The target is the transglycosylase-like protein with an SLT domain from Pseudorhodoferax soli.

Target sequence: MYGIALQESQLTIGRTALPYPWTLNVGGRPERHRDAQAARAALRRYLRAGLTNVDCGPMQVNWRWHQDRLQTVERALDPYINLDVGAQLLADLRRTHGDWRLAIQLYHAGNLNTAERRGRAQRYLASVERRLQRHGHTLAAAIAEQSDGPGARRV

Starting minibinder: MSLTNLYLLLYLDRLIEEAEPGDEEVVRAAERFKKRIKEAGGDEEILRAAEEFVEAVRRVRSKSEMKAKAEEFIRKYVEYEKRRRRRR

In silico complex, binder last:
């Protein structure tokens, strides 16, 4: 038990691509919940307590900076809304910086001003690429779909 | 493949690493894929694959079988995305 708890805190689940969906990160500390209801209840408690620096869900969308897109606790921890919001944020970064790999790195690390942040960002990007490669896909092939942007602009 | 669909694929891949047979989130992810494929005008082949995947994940009794069904669907989905780009 004690070894498992230590390992979970050291694994930095939020540093891998797509942590477990019922994951919060509260000021840098990952917190894994058993289901959607438990994660939502925990998020409500943090927000009522004034703790807004919370990364939410599979895309680890930060409540303090993106509550305008998340809107509610229910939406923040709806995996599909969370994925859409994360995708929107990545698209914004790509539009600003012109490169998908850089956008993914910036999404995860915030900035690349230190070696420690660059290391985290590279590991995150590698994790995304590794998961795609398991299924015969590459980030390059996925990027090829960005030709003119989707005509529908769906979220 | 749209960015949302890319991350939905990665999400399903992440879920099956830890999910137990009958995991409702795996079922919901499968149904979400089916819905998005239908909305995008997916062909009969991928729509059938999506329906079969939803039915399979409700029936599987082991983690290895669930993982196999999910990986089979994911490969079919990647192939579908390749052919709709008019390269196949």
């Amino acid at each position: 038990m004690y070894g498992i708890a230590l390992q979970e805190s050291q694994l930095t689940i939020g540093r891998t691509a797509l942590p477990y969906p019922w994951t919060l990160n509260v000021g840098g500390r990952p917190e894994r919940h058993r289901d959607a209801q438990a994660a939502r209840a925990a998020l409500r408690r943090y927000l009522r307590a004034g703790l807004t620096n919370v990364d939410c869900g599979p895309m680890q969308v930060n409540w303090r900076w993106h509550q305008d897109r998340l809107q509610t606790v229910e939406r923040a921890l709806d995996p599909y809304i969370n994925l859409d919001v994360g995708a929107q944020l990545l698209a914004d970064l790509r539009r600003t910086h012109g490169d998908w790999r850089l956008a993914i790195q910036l999404y995860h690390a915030g900035n690349l001003n230190t070696a420690e942040r660059r290391g985290r960002a590279q590991r995150y990007l590698a994790s995304v690429e590794r998961r795609l490669q398991r299924h015969g896909h590459t980030l390059a092939a996925a990027i090829a779909e960005q030709s003119d942007g989707p005509g529908a602009r769906r979220v | 493949m749209s960015l949302t669909n890319l991350y939905l694929l990665l999400y399903l891949d992440r879920l099956i690493e830890e999910a137990e047979p009958g995991d409702e989130e795996v079922v919901r992810a499968a149904e979400r894929f089916k819905k998005r494929i239908k909305e995008a005008g997916g062909d009969e082949e991928i729509l059938r694959a999506a329906e079969e995947f939803v039915e399979a994940v409700r029936r599987v009794r082991s983690k290895s079988e669930m993982k196999a069904k999910a990986e089979e669907f994911i490969r079919k989905y990647v192939e579908y995305e390749k052919r709709r780009r008019r390269r196949r």

Every structure here, and every effect on binding, comes from computation rather than experiment.

## Mutant 1: Arg28→Phe

We begin in the binder's second helix, where Arg28 rests against the target's Tyr80. With Arg28→Phe in the sequence, predicted affinity is much lower. The model cannot place the binder reliably. Pairing two aromatic rings sounds reasonable, but this exposed spot may need arginine's flexibility or charge.

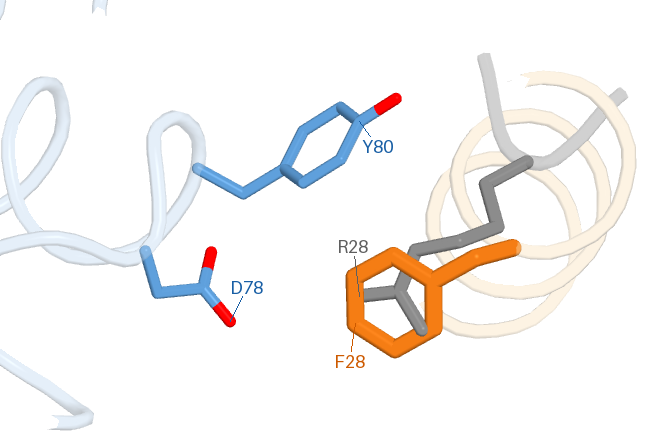
Arg28→Phe beside target Asp78 and Tyr80, with the old side chain gray, the new one orange and target residues blue. The close-ups each come from a single predicted structure, whose polar contacts are dashed; some don't hold up in repeat predictions, and the text doesn't count them.

## Mutant 2: Leu3→Asn

Leu3, in the binder's first helix, nestles against target Ala87, Leu90 and Trp100. The expected effect of Leu3→Asn on affinity is strongly detrimental. No dependable complex emerges, probably because this greasy patch offers a polar amide little in exchange for the water it sheds.

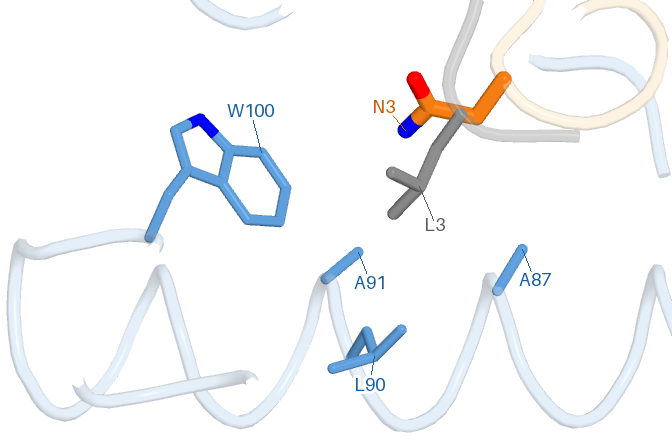
Leu3→Asn laid onto the parent's pose, with target Ala87, Leu90, Ala91 and Trp100.

## Mutant 3: Ile74→Gln

In the binder's fourth helix, Ile74 leans on target His135. Relative to the parent, Ile74→Gln greatly weakens the modelled association. The binding mode becomes uncertain, suggesting that the histidine ring wants a nonpolar partner here.

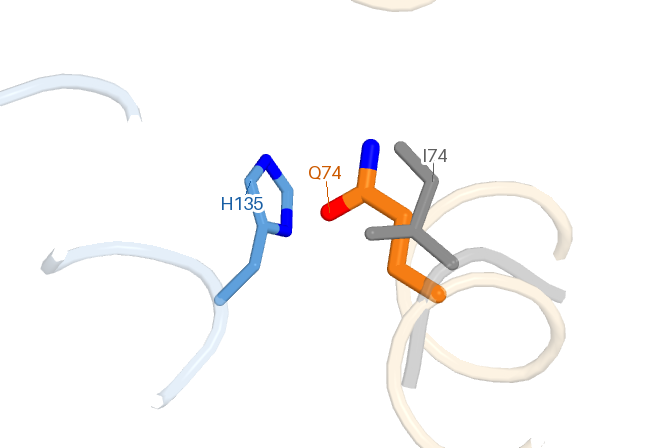
Ile74→Gln laid onto the parent's pose, with target His135.

## Mutant 4: Glu71→Pro

A turn earlier, binder Glu71 only grazes target His135. Our screen predicts that Glu71→Pro weakens binding sharply, and it finds no convincing arrangement. Proline cannot donate a backbone hydrogen bond, so it probably disrupts the helix.

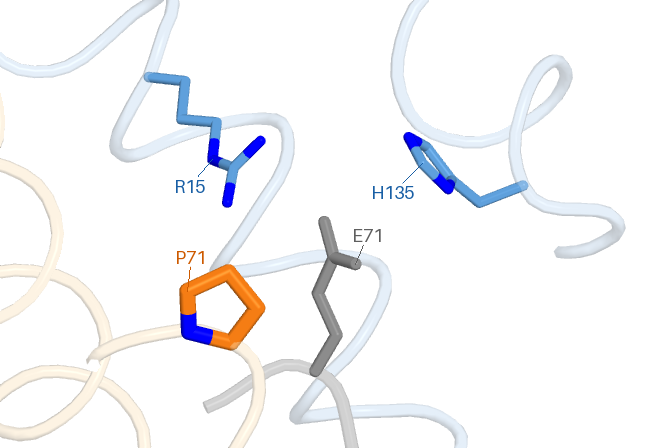
Glu71→Pro with target Arg15 and His135.

## Mutant 5: Arg14→Ile

Arg14, in the binder's first helix, hydrogen-bonds to the backbone of target Leu18 and lies along Leu18, Pro19 and Tyr20, close to the like charges of target Arg32 and Arg131. Against the parent, Arg14→Ile likely loses heavily on binding. The complex is no longer well defined. A branched, nonpolar side chain may fit poorly against this loop's exposed backbone.

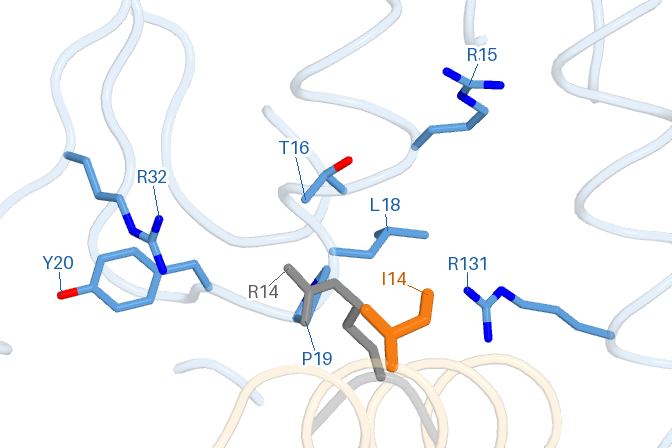
Arg14→Ile with target Leu18, Pro19, Tyr20, Arg32 and Arg131.

## Mutant 6: Tyr7→Leu

Binder Tyr7, in the same helix, touches target Leu18, Met59 and Leu90. Predicted engagement with Tyr7→Leu improves on the parent's. Leucine keeps Met59 and trades the other contacts for Ala87. Perhaps a smaller side chain with no hydroxyl settles more easily into these hydrophobic surroundings. This mutant becomes the parent.

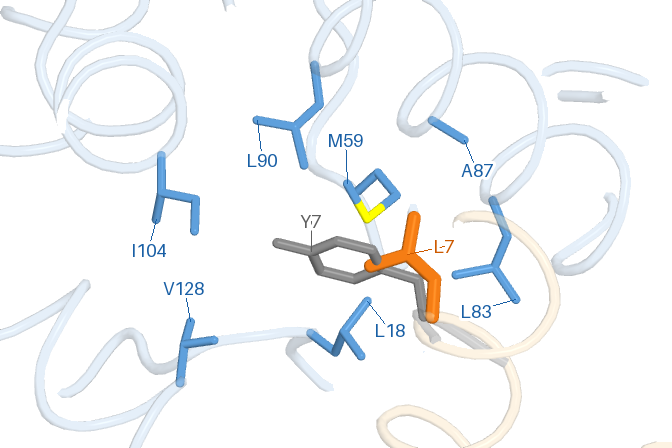
Tyr7→Leu with target Leu18, Met59, Ala87 and Leu90.

## Mutant 7: Thr4→Tyr

One turn back, binder Thr4 hydrogen-bonds to target Asp84. Once Thr4→Tyr is in place, computed affinity is higher. Tyrosine spreads over target Leu83, Asp84 and Val155 and hydrogen-bonds to the backbone of Tyr80. Its reach apparently lets it cover more surface while still finding a polar partner. We carry it forward alongside Leu7.

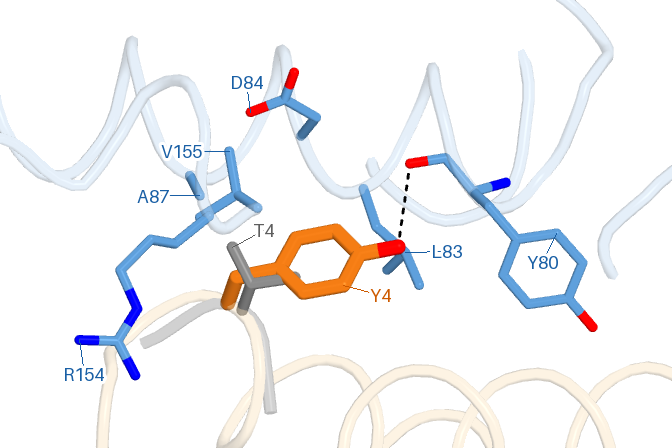
Thr4→Tyr with target Tyr80, Leu83, Asp84 and Val155.

## Mutant 8: Leu10→Lys

Leu10, midway along the binder's first helix, started out against target Leu18, Arg131 and Leu132. The predicted effect of Leu10→Lys is severely detrimental. The binder finds no trustworthy position, plausibly because lysine brings a positive charge among leucines and beside an arginine.

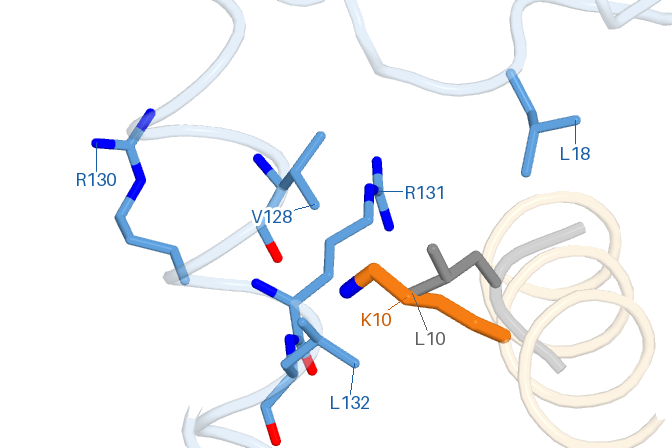
Leu10→Lys laid onto the parent's pose, with target Leu18, Arg131 and Leu132.

## Mutant 9: Arg14→Ser

Back to binder Arg14, which still hydrogen-bonds to the backbone of target Leu18 and now presses against Arg131. Relative to the parent, Arg14→Ser strengthens the modelled association. Serine touches target Thr16 and Leu18 and hydrogen-bonds to the backbone of Ala17 and Leu18, while binder Leu10, Leu15 and Glu17 gain contacts with that loop. Isoleucine also removed the charge, in an earlier parent, so serine's small size and polarity probably matter. We keep Ser14.

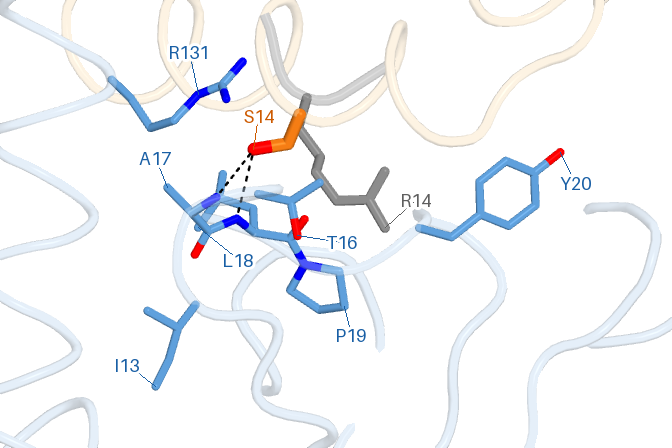
Arg14→Ser with target Thr16, Ala17, Leu18 and Arg131.

## Mutant 10: Ala19→Ile

Ala19, in the loop after the binder's first helix, brushes target Tyr20. Our screen predicts weaker binding for Ala19→Ile. Isoleucine finds no lasting partner, and binder Ser14 loses its hold on target Thr16 and Ala17. The added bulk may disturb how the neighboring helix sits.

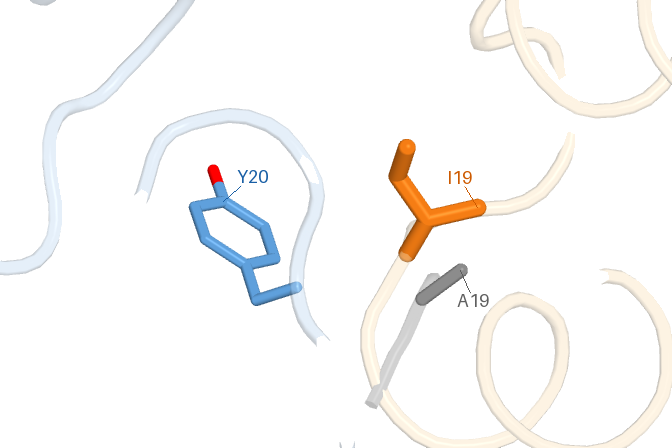
Ala19→Ile with target Tyr20.

## Mutant 11: Tyr11→Ile

Tyr11, in the binder's first helix, sits among target Leu18, Pro21, Pro58, Pro79, Tyr80 and Leu83. Against the parent, Tyr11→Ile likely loses on binding by a wide margin. The model no longer settles on a complex. Isoleucine is presumably too short to fill this proline-lined pocket as a flat ring does.

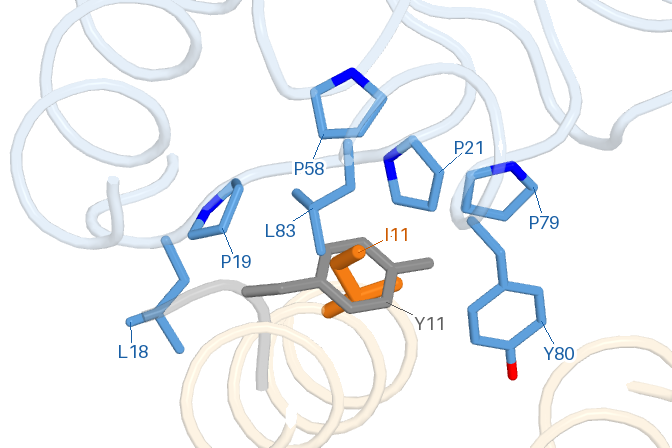
Tyr11→Ile with target Pro21, Pro58, Pro79, Tyr80 and Leu83.

## Mutant 12: Ile74→Leu

We return to binder Ile74 and its contact with target His135. Computed engagement with Ile74→Leu is comparable to the parent's. Leucine preserves the contact. Taken with the glutamine result, this suggests that hydrophobicity matters more than exact shape. Ile74 stays.

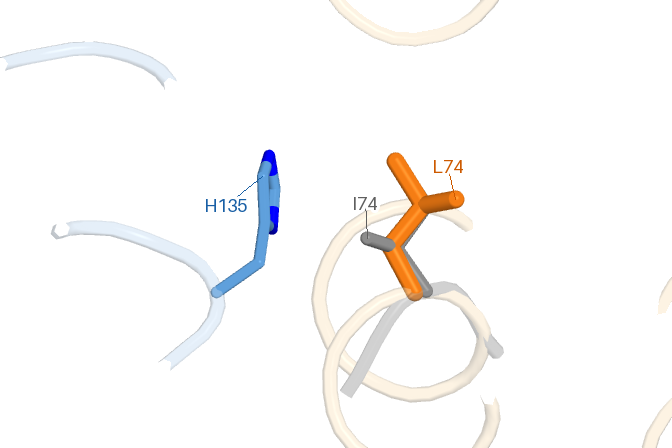
Ile74→Leu with target His135.

## Mutant 13: Leu10→Gln

Binder Leu10 now touches target Ala17 and Leu132. With Leu10→Gln, predicted affinity drops steeply. Glutamine contacts Leu18 instead, the binder shifts, and its Asp13 loses its bonds to target Arg131 and His135. Since a neutral amide fares badly too, the position probably needs a nonpolar side chain.

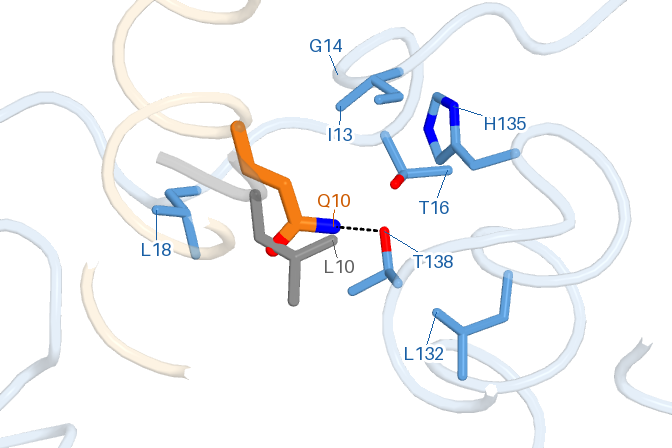
Leu10→Gln with target Leu18, Leu132 and His135.

## Mutant 14: Arg88→Tyr

Arg88, at the binder's C-terminus, has no persistent contact with the target. No real effect on affinity is expected from Arg88→Tyr. Tyrosine finds no steady partner either, as suits a tail outside the interface. The parent stands.

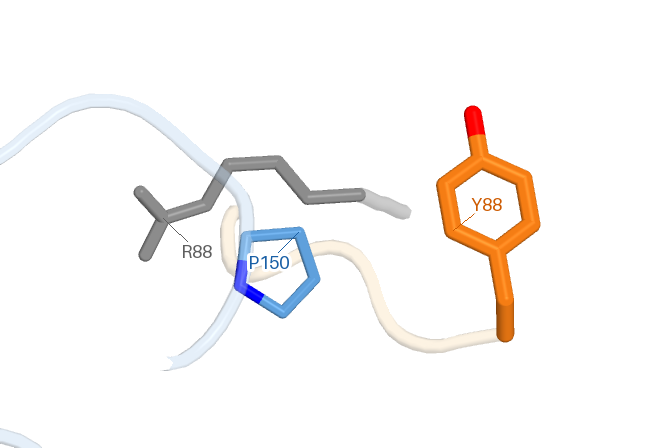
Arg88→Tyr near target Pro150, with the old binder laid onto the new pose.

## Mutant 15: Arg36→Ser

Arg36, in the binder's second helix, also lacks a stable target contact. Relative to the parent, Arg36→Ser greatly weakens the predicted association. Serine makes none either, yet binder Met1 and Tyr4 lose hydrogen bonds to the target. The contacts at position 36 do not explain this.

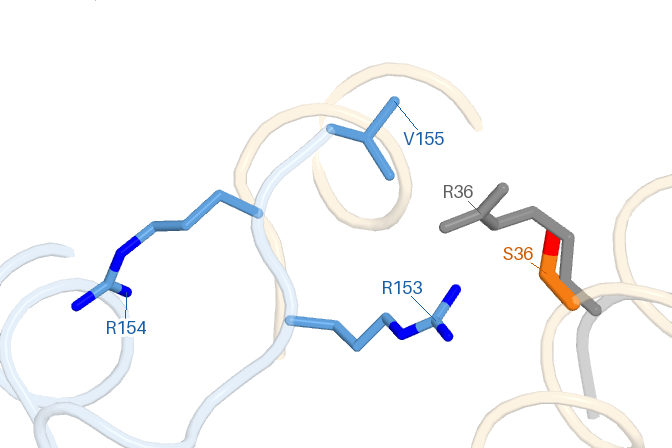
Arg36→Ser with target Arg153, Arg154 and Val155.

## Mutant 16: Asp13→Trp

Asp13, in the binder's first helix, forms a salt bridge with target Arg131 and a hydrogen bond with His135. Our screen predicts far weaker binding for Asp13→Trp. Tryptophan only skims His135, and the binder moves. A bulky neutral ring evidently cannot replace a carboxylate on this basic patch.

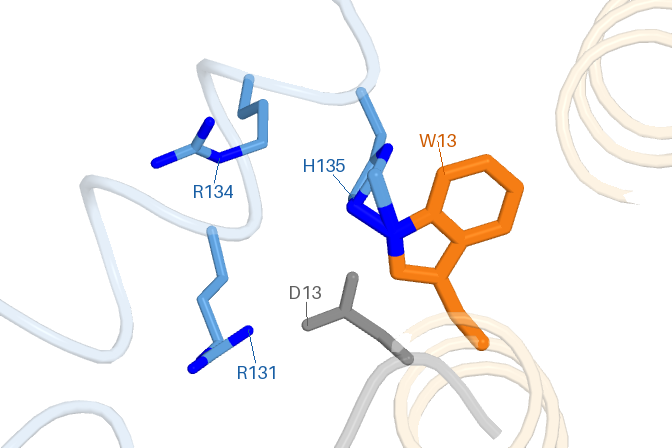
Asp13→Trp with target Arg131, Arg134 and His135.

## Mutant 17: Met1→Tyr

The backbone of the binder's N-terminal Met1 hydrogen-bonds to target Glu145 and Gln146. Against the parent, Met1→Tyr likely loses badly on binding. Tyrosine makes only glancing contact with those residues and His137, and binder Tyr4 loses its bond to target Tyr80. The ring may push the terminus out of position.

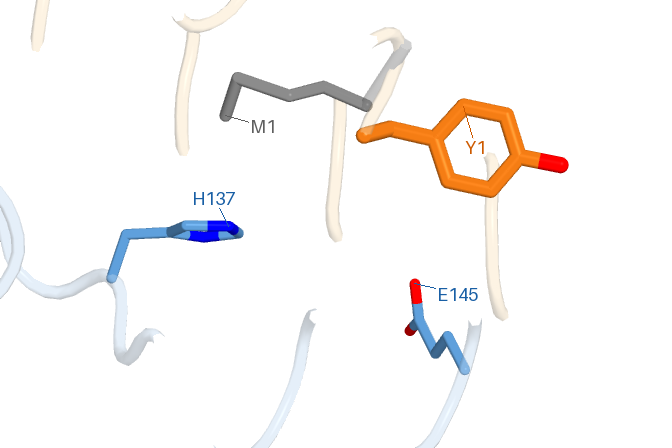
Met1→Tyr with target His137 and Glu145.

## Mutant 18: Asp23→Lys

Asp23, in the loop between the binder's first two helices, hydrogen-bonds to target Tyr20. Modelled engagement with Asp23→Lys is reduced relative to the parent. The bond disappears, and binder Leu15 also lets go of Tyr20. Lysine's charged amine cannot accept a hydrogen bond, which may explain the loss.

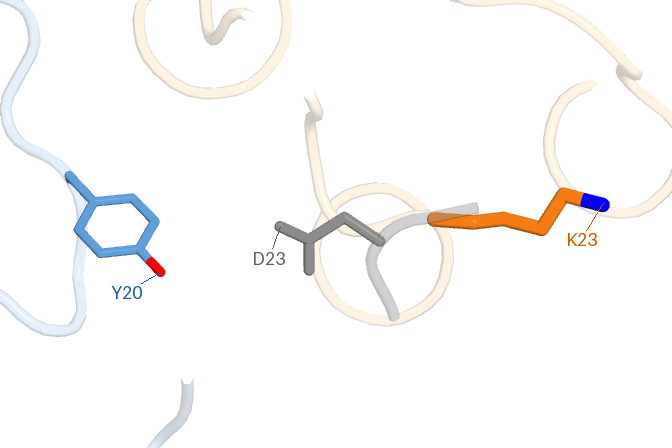
Asp23→Lys with target Tyr20.

## The resulting design

The best design is mutant 9, carrying Thr4→Tyr/Tyr7→Leu/Arg14→Ser. It is predicted to bind far better than the starting design, with a confidently modelled interface.

Final sequence: MSLYNLLLLLYLDSLIEEAEPGDEEVVRAAERFKKRIKEAGGDEEILRAAEEFVEAVRRVRSKSEMKAKAEEFIRKYVEYEKRRRRRR

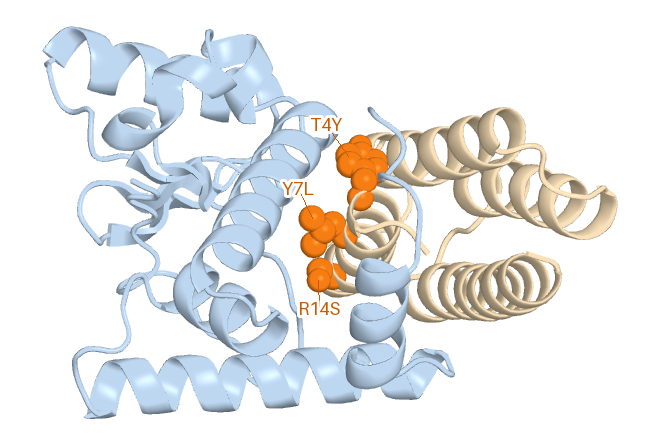
The final complex, with the target pale blue, the binder pale orange and the side chains that differ from the start as orange spheres.

## What this target wants

The predictions favor an interface carried by the binder's first helix. They favor leucines at positions 3, 7 and 10, against the hydrophobic surface that includes target Met59, Ala87, Trp100 and Leu132. Tyrosine suits position 11, in the proline-lined pocket, and position 4, where it reaches the backbone of target Tyr80. Position 13 prefers a carboxylate facing target Arg131 and His135, and position 14 a small polar residue that bonds to the backbone of target Ala17 and Leu18.

Around that helix, they favor isoleucine or leucine at binder position 74, against target His135, and aspartate at 23, beside target Tyr20. Binder Met1, Arg28 and, for unclear reasons, Arg36 are best retained.

They argue against polar side chains at binder positions 3, 10 and 74, aromatic rings at 1, 13 and 28, isoleucine at 11, 14 and 19, and proline within the fourth helix.